# Minibinder mutations at a tryptophan site on UPF0147 protein LS215_1454

A tryptophan, displayed on a helix among aliphatic and charged side chains, is the most distinctive residue of this site on UPF0147 protein LS215_1454 from Saccharolobus islandicus.

Target sequence: MSMPYDNEAKIKQAVILLQKIVNDTSVPRNIRRAATDAIRNLQDLGLSPAVRAANAIGILEDISQDPNMPTHARISIWNVVSILETVKD

Starting minibinder, 69 residues: SDDDDDYYDYGSPAYYAYMRRTLSQNVEASLRKKGLPELVEPYLSLIERTPDAEIEALADILFDLFFRQ

Computed backbone of the complex, before any changes:
Amino acid sequence: MSMPYDNEAKIKQAVILLQKIVNDTSVPRNIRRAATDAIRNLQDLGLSPAVRAANAIGILEDISQDPNMPTHARISIWNVVSILETVKD
Amino acid sequence: SDDDDDYYDYGSPAYYAYMRRTLSQNVEASLRKKGLPELVEPYLSLIERTPDAEIEALADILFDLFFRQ
């Protein structure tokens, strides 16, 4: 369904949004670390786009349950996950 | 553009506008994915009419209802 070009554009957009979280000092360090890990997974070119997206979603879904997550970070993570859910091989 | 376009001042009008836009986009996408497009307008109306003082509480509720659901 998704074209290969569309997948990489989506992953690039997800990385951009996650980098904002990583650089946001109002976000607790463990949450910023999870965003960094998600970026690392999204950029692992040894894996297909869908696998990269699935791995990143898993990290973000797990951290989304952290009670210390600020609402703005939670909503940004929701945005990232909604983009990544559309990445298909 | 100028510093912090993606890091709105908390409590500013721009922050609340960002919150409403992001909630509206994600709730609509979730409802359409669930096959419930008739619910889009009621939820977007709720987001629009919710005062700034309550929008973060609404965001937390909507996240719990729609994130990965």
């Amino acid at each position: 369904m998704s074209m290969p070009y569309d997948n990489e554009a989506k992953i690039k957009q997800a990385v951009i949004l996650l980098q904002k979280i990583v650089n946001d000092t109002s976000v607790p360090r463990n949450i910023r670390r999870a965003a960094t890990d998600a970026i690392r997974n999204l950029q692992d070119l040894g894996l297909s786009p869908a696998v990269r997206a699935a791995n990143a979603i898993g990290i973000l879904e797990d951290i989304s349950q952290d009670p210390n997550m600020p609402t703005h970070a939670r909503i940004s993570i929701w945005n990232v996950v909604s983009i990544l859910e559309t990445v298909k091989d | 553009s100028d510093d912090d376009d993606d890091y709105y001042d908390y409590g500013s009008p721009a922050y609340y506008a960002y919150m409403r836009r992001t909630l509206s986009q994600n709730v609509e996408a979730s409802l359409r994915k669930k096959g419930l497009p008739e619910l889009v307008e009621p939820y977007l109306s709720l987001i629009e009419r919710t005062p700034d003082a309550e929008i973060e509480a609404l965001a937390d509720i909507l996240f719990d209802l729609f994130f990965r659901q």

All structures and outcomes here were computed by a structure prediction model, not measured, and real binding may differ.

In the starting design, binder N26, L62, F63, F66 and F67 surrounded that tryptophan, target W78. Binder M19, T22, L23 and A59 lay against target I75, and the binder's N-terminal region reached target K20, D24 and H72. Each variant was made by mutating the template, meaning the best binder so far.

## R68->H

Binder R68, in the C-terminal loop, formed salt bridges with target E61 and E85. With histidine there, the modelled interface was essentially unchanged, and the template stayed as it was.

H68 still touched target E61 and hydrogen-bonded to target S64. Both salt bridges were gone, suggesting that they were dispensable or that new contacts compensated.

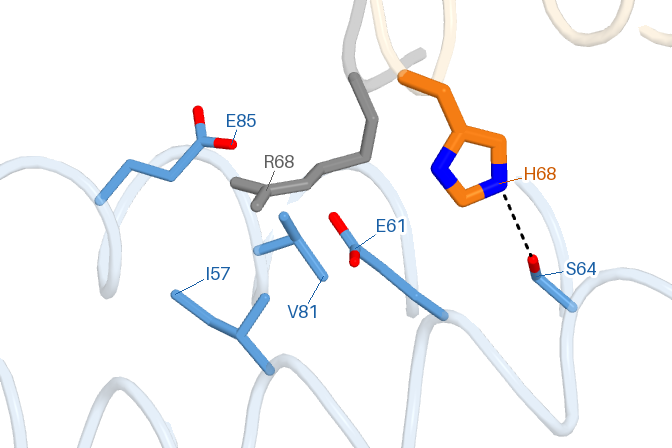
Binder R68->H near target E61, S64 and E85, with the old side chain gray, the new one orange and target residues blue. These views use one predicted model apiece and draw its polar contacts as dashes; the text follows the consensus of the predictions, so the two can differ.

## Y10->R + A59->L + L62->I

Binder Y10, in a loop, rested on target H72 and hydrogen-bonded to it. In helix 4, binder A59 touched target I75 and binder L62 touched target W78. The modelled interface deteriorated sharply, and the mutations were dropped.

The binder could no longer be placed reliably. Losing the aromatic ring, crowding position 59 or reshaping position 62 could each have been responsible.

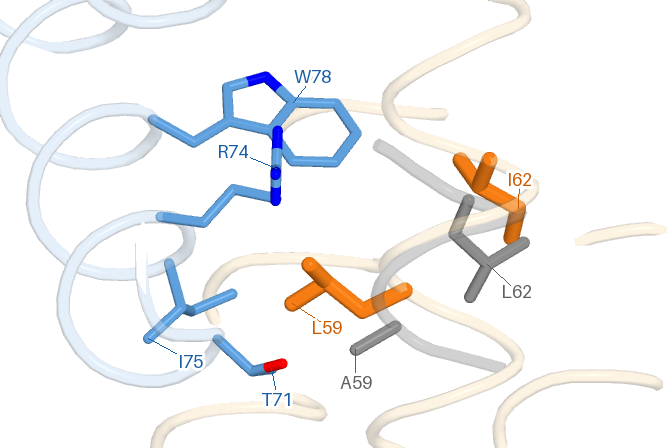
Binder A59->L + L62->I beside target T71, R74, I75 and W78.

## D2->N + D6->G + I61->A

Of these binder residues, only D6 in helix 1 had a steady partner, through a salt bridge to target K20. D2 sat in the same helix and I61 in helix 4. Together the mutations improved the modelled interface, and this variant became the template.

G6 only grazed target L17 and K20, while N2 and A61 made no lasting contact. These contacts did not explain the gain, and no single mutation could be credited.

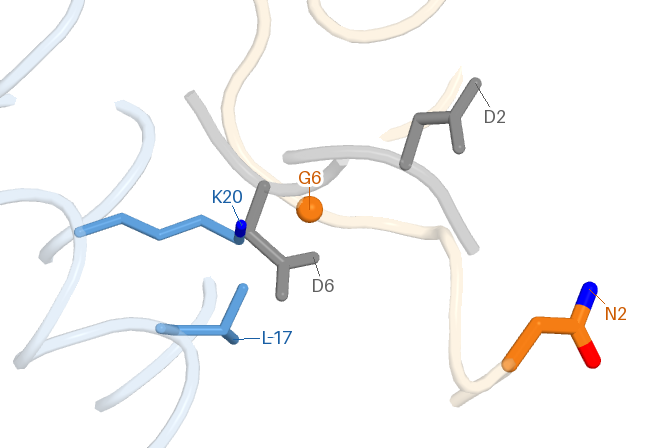
Binder D6->G + D2->N with target L17 and K20, the old binder overlaid on the new pose.

## Y7->I + Y18->L + F66->L

Binder Y7 in helix 1 touched target K20 and S76 and hydrogen-bonded to target D24 and H72. Binder Y18 in helix 2 hydrogen-bonded to target S76, and binder F66 in helix 4 leaned on target W78. A large deterioration of the modelled interface followed, so the template was kept.

No dependable binding arrangement emerged. The aliphatic replacements lacked both rings and hydroxyls, a plausible cost, although this variant could not separate their effects.

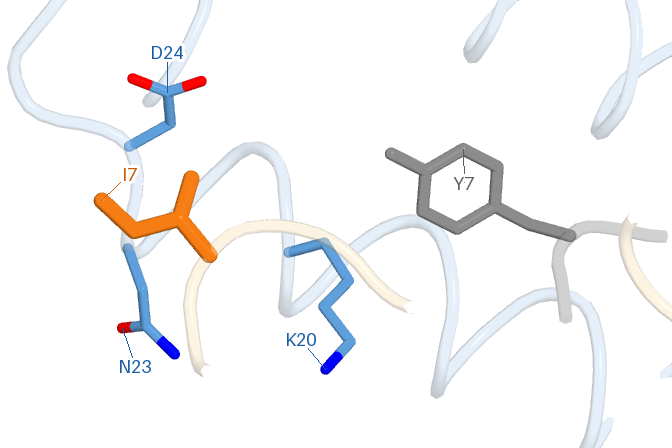
Binder Y7->I with target K20, N23 and D24, the old binder superimposed on the new pose.

## E56->Y

Binder E56, in helix 4, lay against target T71. The modelled interface improved with tyrosine, which was carried forward.

Y56 met the same threonine, perhaps covering its methyl group better than a charged side chain could. Elsewhere, binder Y10 gained a hydrogen bond to target D24, while binder Y18 gained contact with target I75 and lost its bond to target S76. Some of the benefit may therefore have been indirect.

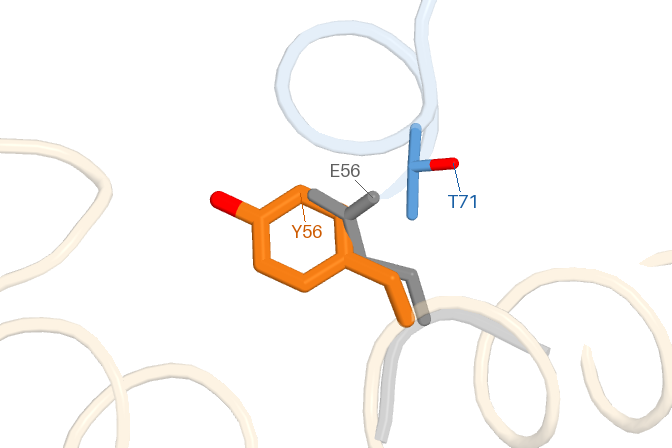
Binder E56->Y next to target T71.

## Y18->N

In the new template, binder Y18 reached from helix 2 to rest on target I75 and hydrogen-bond to target N79. Asparagine made the modelled interface deteriorate and was not retained.

N18 had no steady partner, the binder shifted, and its Y10 and L23 lost target contacts. Asparagine can form hydrogen bonds, but it was probably too short to span this gap.

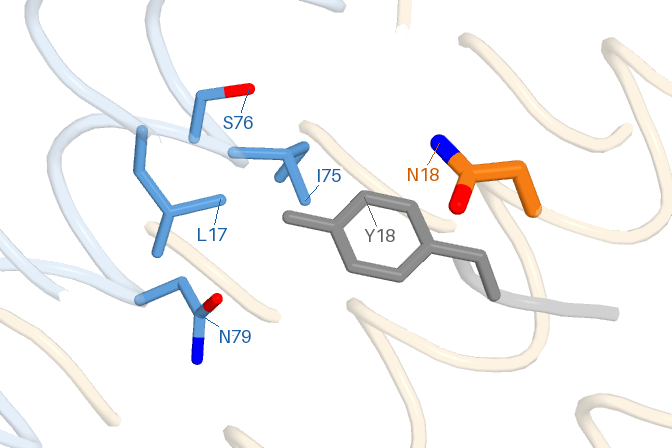
Binder Y18->N with target L17, I75, S76 and N79.

## F67->R

From the C-terminal loop, binder F67 nestled among target S64, I77, W78 and V81. The modelled interface deteriorated severely with arginine, and F67 stayed.

The binder's position became uncertain. A largely nonpolar patch likely offered little compensation for burying a charged guanidinium group in place of a phenyl ring.

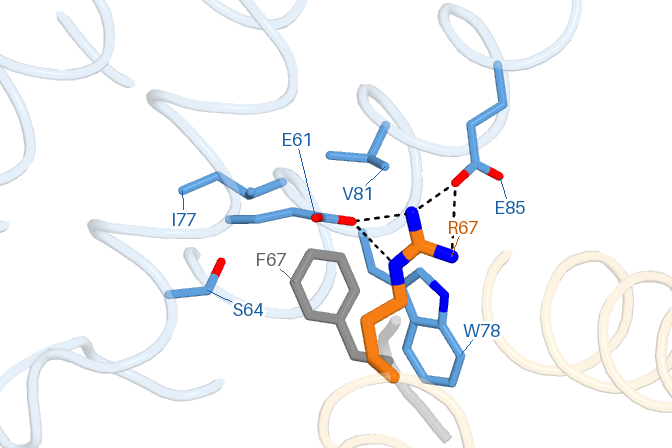
Binder F67->R with target S64, I77, W78 and V81.

## T22->I

Binder T22, in helix 2, touched target I75 and N79. This mutation improved the modelled interface and entered the template.

I22 kept both partners, although binder A59 lost contact with target I75. Isoleucine preserves threonine's branched shape while replacing its hydroxyl with a larger hydrocarbon group, which probably suited the target's isoleucine better.

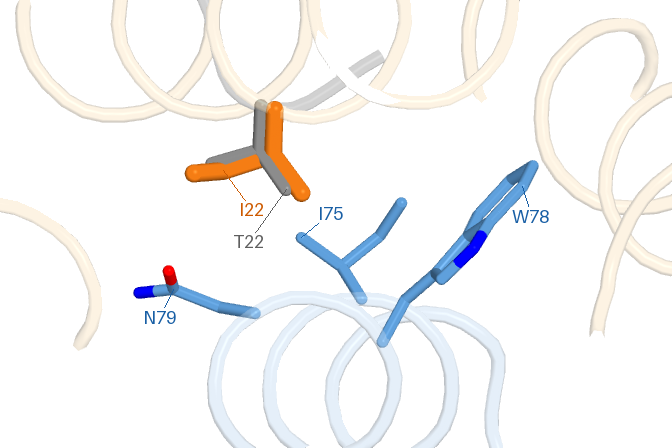
Binder T22->I beside target I75, W78 and N79.

## S30->A

Binder S30, further along helix 2, had no steady contact with the target. Alanine left the modelled interface about level and was not adopted.

A30 made no contact either. Some contacts came and went elsewhere, but this small substitution apparently lay too far from the target to matter.

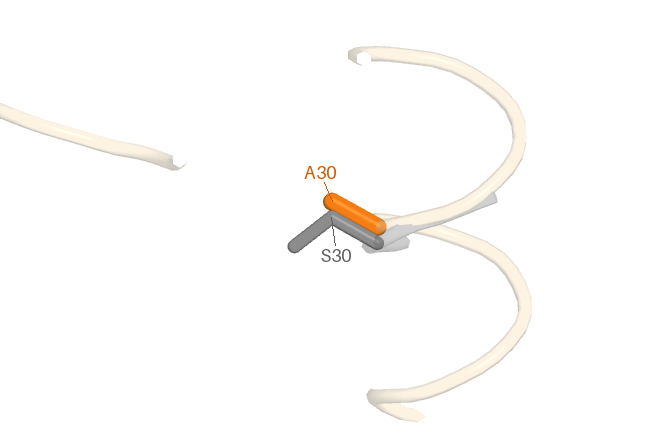
Binder S30->A, with no target residue close enough to draw.

## D60->Y

Binder D60, in helix 4, touched and hydrogen-bonded to target T71 and formed a salt bridge with target R74. With tyrosine, the modelled interface deteriorated greatly, and the template stood.

The prediction gave no trustworthy placement. Tyrosine removed the charge that complemented the arginine and may also have been too bulky for this close approach.

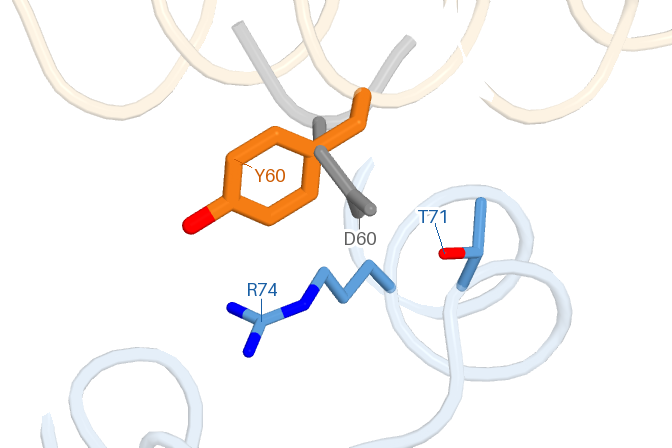
Binder D60->Y with target T71 and R74.

## F66->E

Binder F66, in helix 4, was one of the rings against target W78. Glutamate brought a steep deterioration of the modelled interface and was discarded.

No reliable complex was predicted. Exchanging an aromatic ring for a carboxylate probably removed useful packing and put a water-seeking charge against the indole.

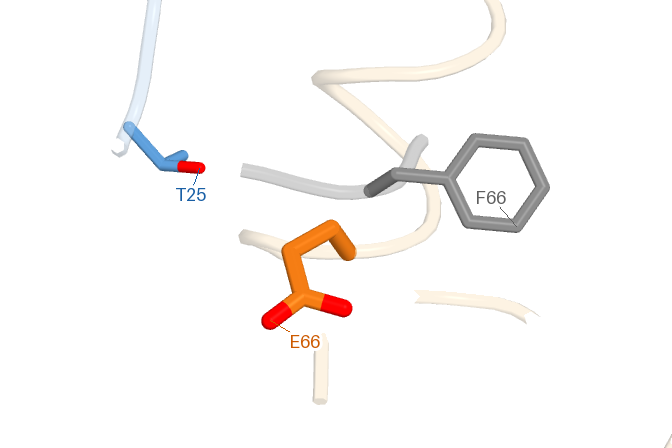
Binder F66->E with target T25, the old binder overlaid on the new pose.

## Y18->N in the I22 background

Binder Y18 still touched target I75 and hydrogen-bonded to target N79, now with binder I22 one helical turn away. On this template, asparagine made the modelled interface deteriorate heavily, and Y18 remained.

N18 again lacked a steady contact. As before, binder Y10 lost its bond to target D24 and binder L23 left target I75. The neighbouring isoleucine apparently could not make up for tyrosine's reach.

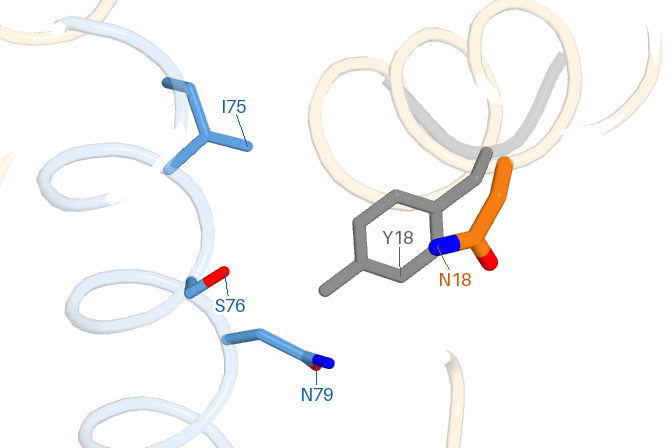
Binder Y18->N with target I75, S76 and N79.

## Y8->L

Binder Y8, in a loop, lay along target K20 and hydrogen-bonded to its backbone. The modelled interface neither improved nor deteriorated appreciably, so the template kept tyrosine.

L8 made no lasting contact, but binder D4 met target K20 and binder D5 hydrogen-bonded to target S76. The N-terminal region seemed able to trade one set of contacts for another.

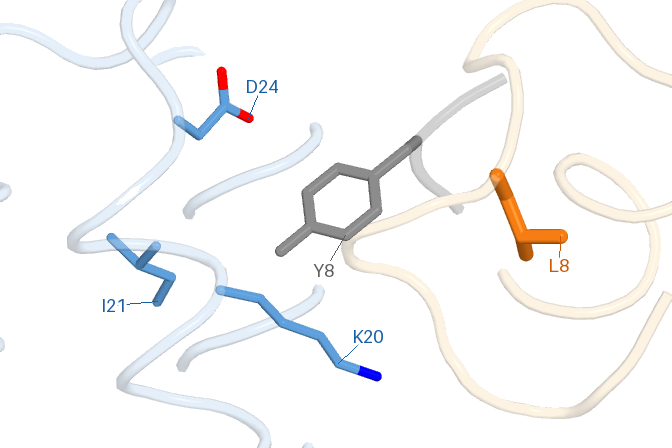
Binder Y8->L near target K20, I21 and D24.

## D4->E + I22->Q + Y56->E

Binder D4 in helix 1 hydrogen-bonded to target Q13, binder I22 touched target I75 and N79, and binder Y56 covered target T71. The combination made the modelled interface deteriorate sharply and was set aside.

The binder shifted and its E4 had no steady partner. Binder Q22 hydrogen-bonded to target N79 but left target I75, while binder E56 still touched target T71. Less nonpolar surface at positions 22 and 56 was a likely cause, consistent with the earlier single mutations, but each mutation's share remained unknown.

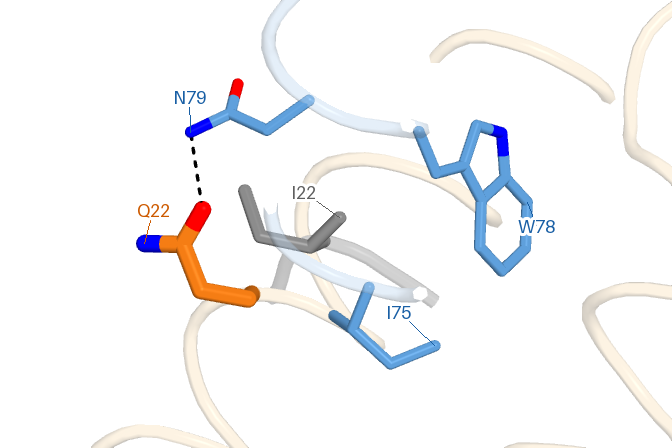
Binder I22->Q with target I75, W78 and N79.

## The final design: D2->N + D6->G + T22->I + E56->Y + I61->A

The best design overall was the template established by T22->I. Its modelled interface was greatly improved over the start and was predicted with confidence.

Final sequence: SNDDDGYYDYGSPAYYAYMRRILSQNVEASLRKKGLPELVEPYLSLIERTPDAEIYALADALFDLFFRQ

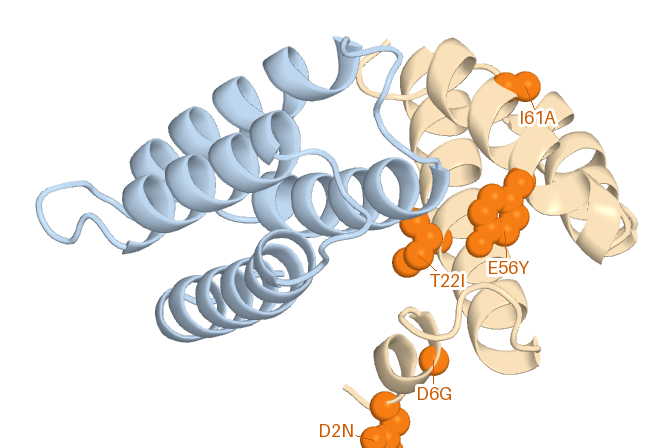
The whole final complex, with the target pale blue, the binder pale orange and side chains that differ from the start as orange spheres.

## What the predictions favored

The predictions favored a nonpolar surround for target W78, supplied by binder L23, L62, F63, F66 and F67, with the last also reaching target I77 and V81. Of these, only F66 and F67 were mutated alone, and each did far better than its charged replacement.

Against target I75 and N79, the preference was for isoleucine over threonine at binder position 22, and for a long, hydrogen-bonding aromatic at position 18. At target T71 and R74, it was for tyrosine over glutamate at binder position 56 and a compact acid at position 60. Binder positions 8, 30 and 68 each tolerated the one substitution tried.

The changes to avoid, by these predictions, were introducing charge at binder positions 66 and 67, shortening position 18, and replacing the acid at position 60 with a bulky neutral ring.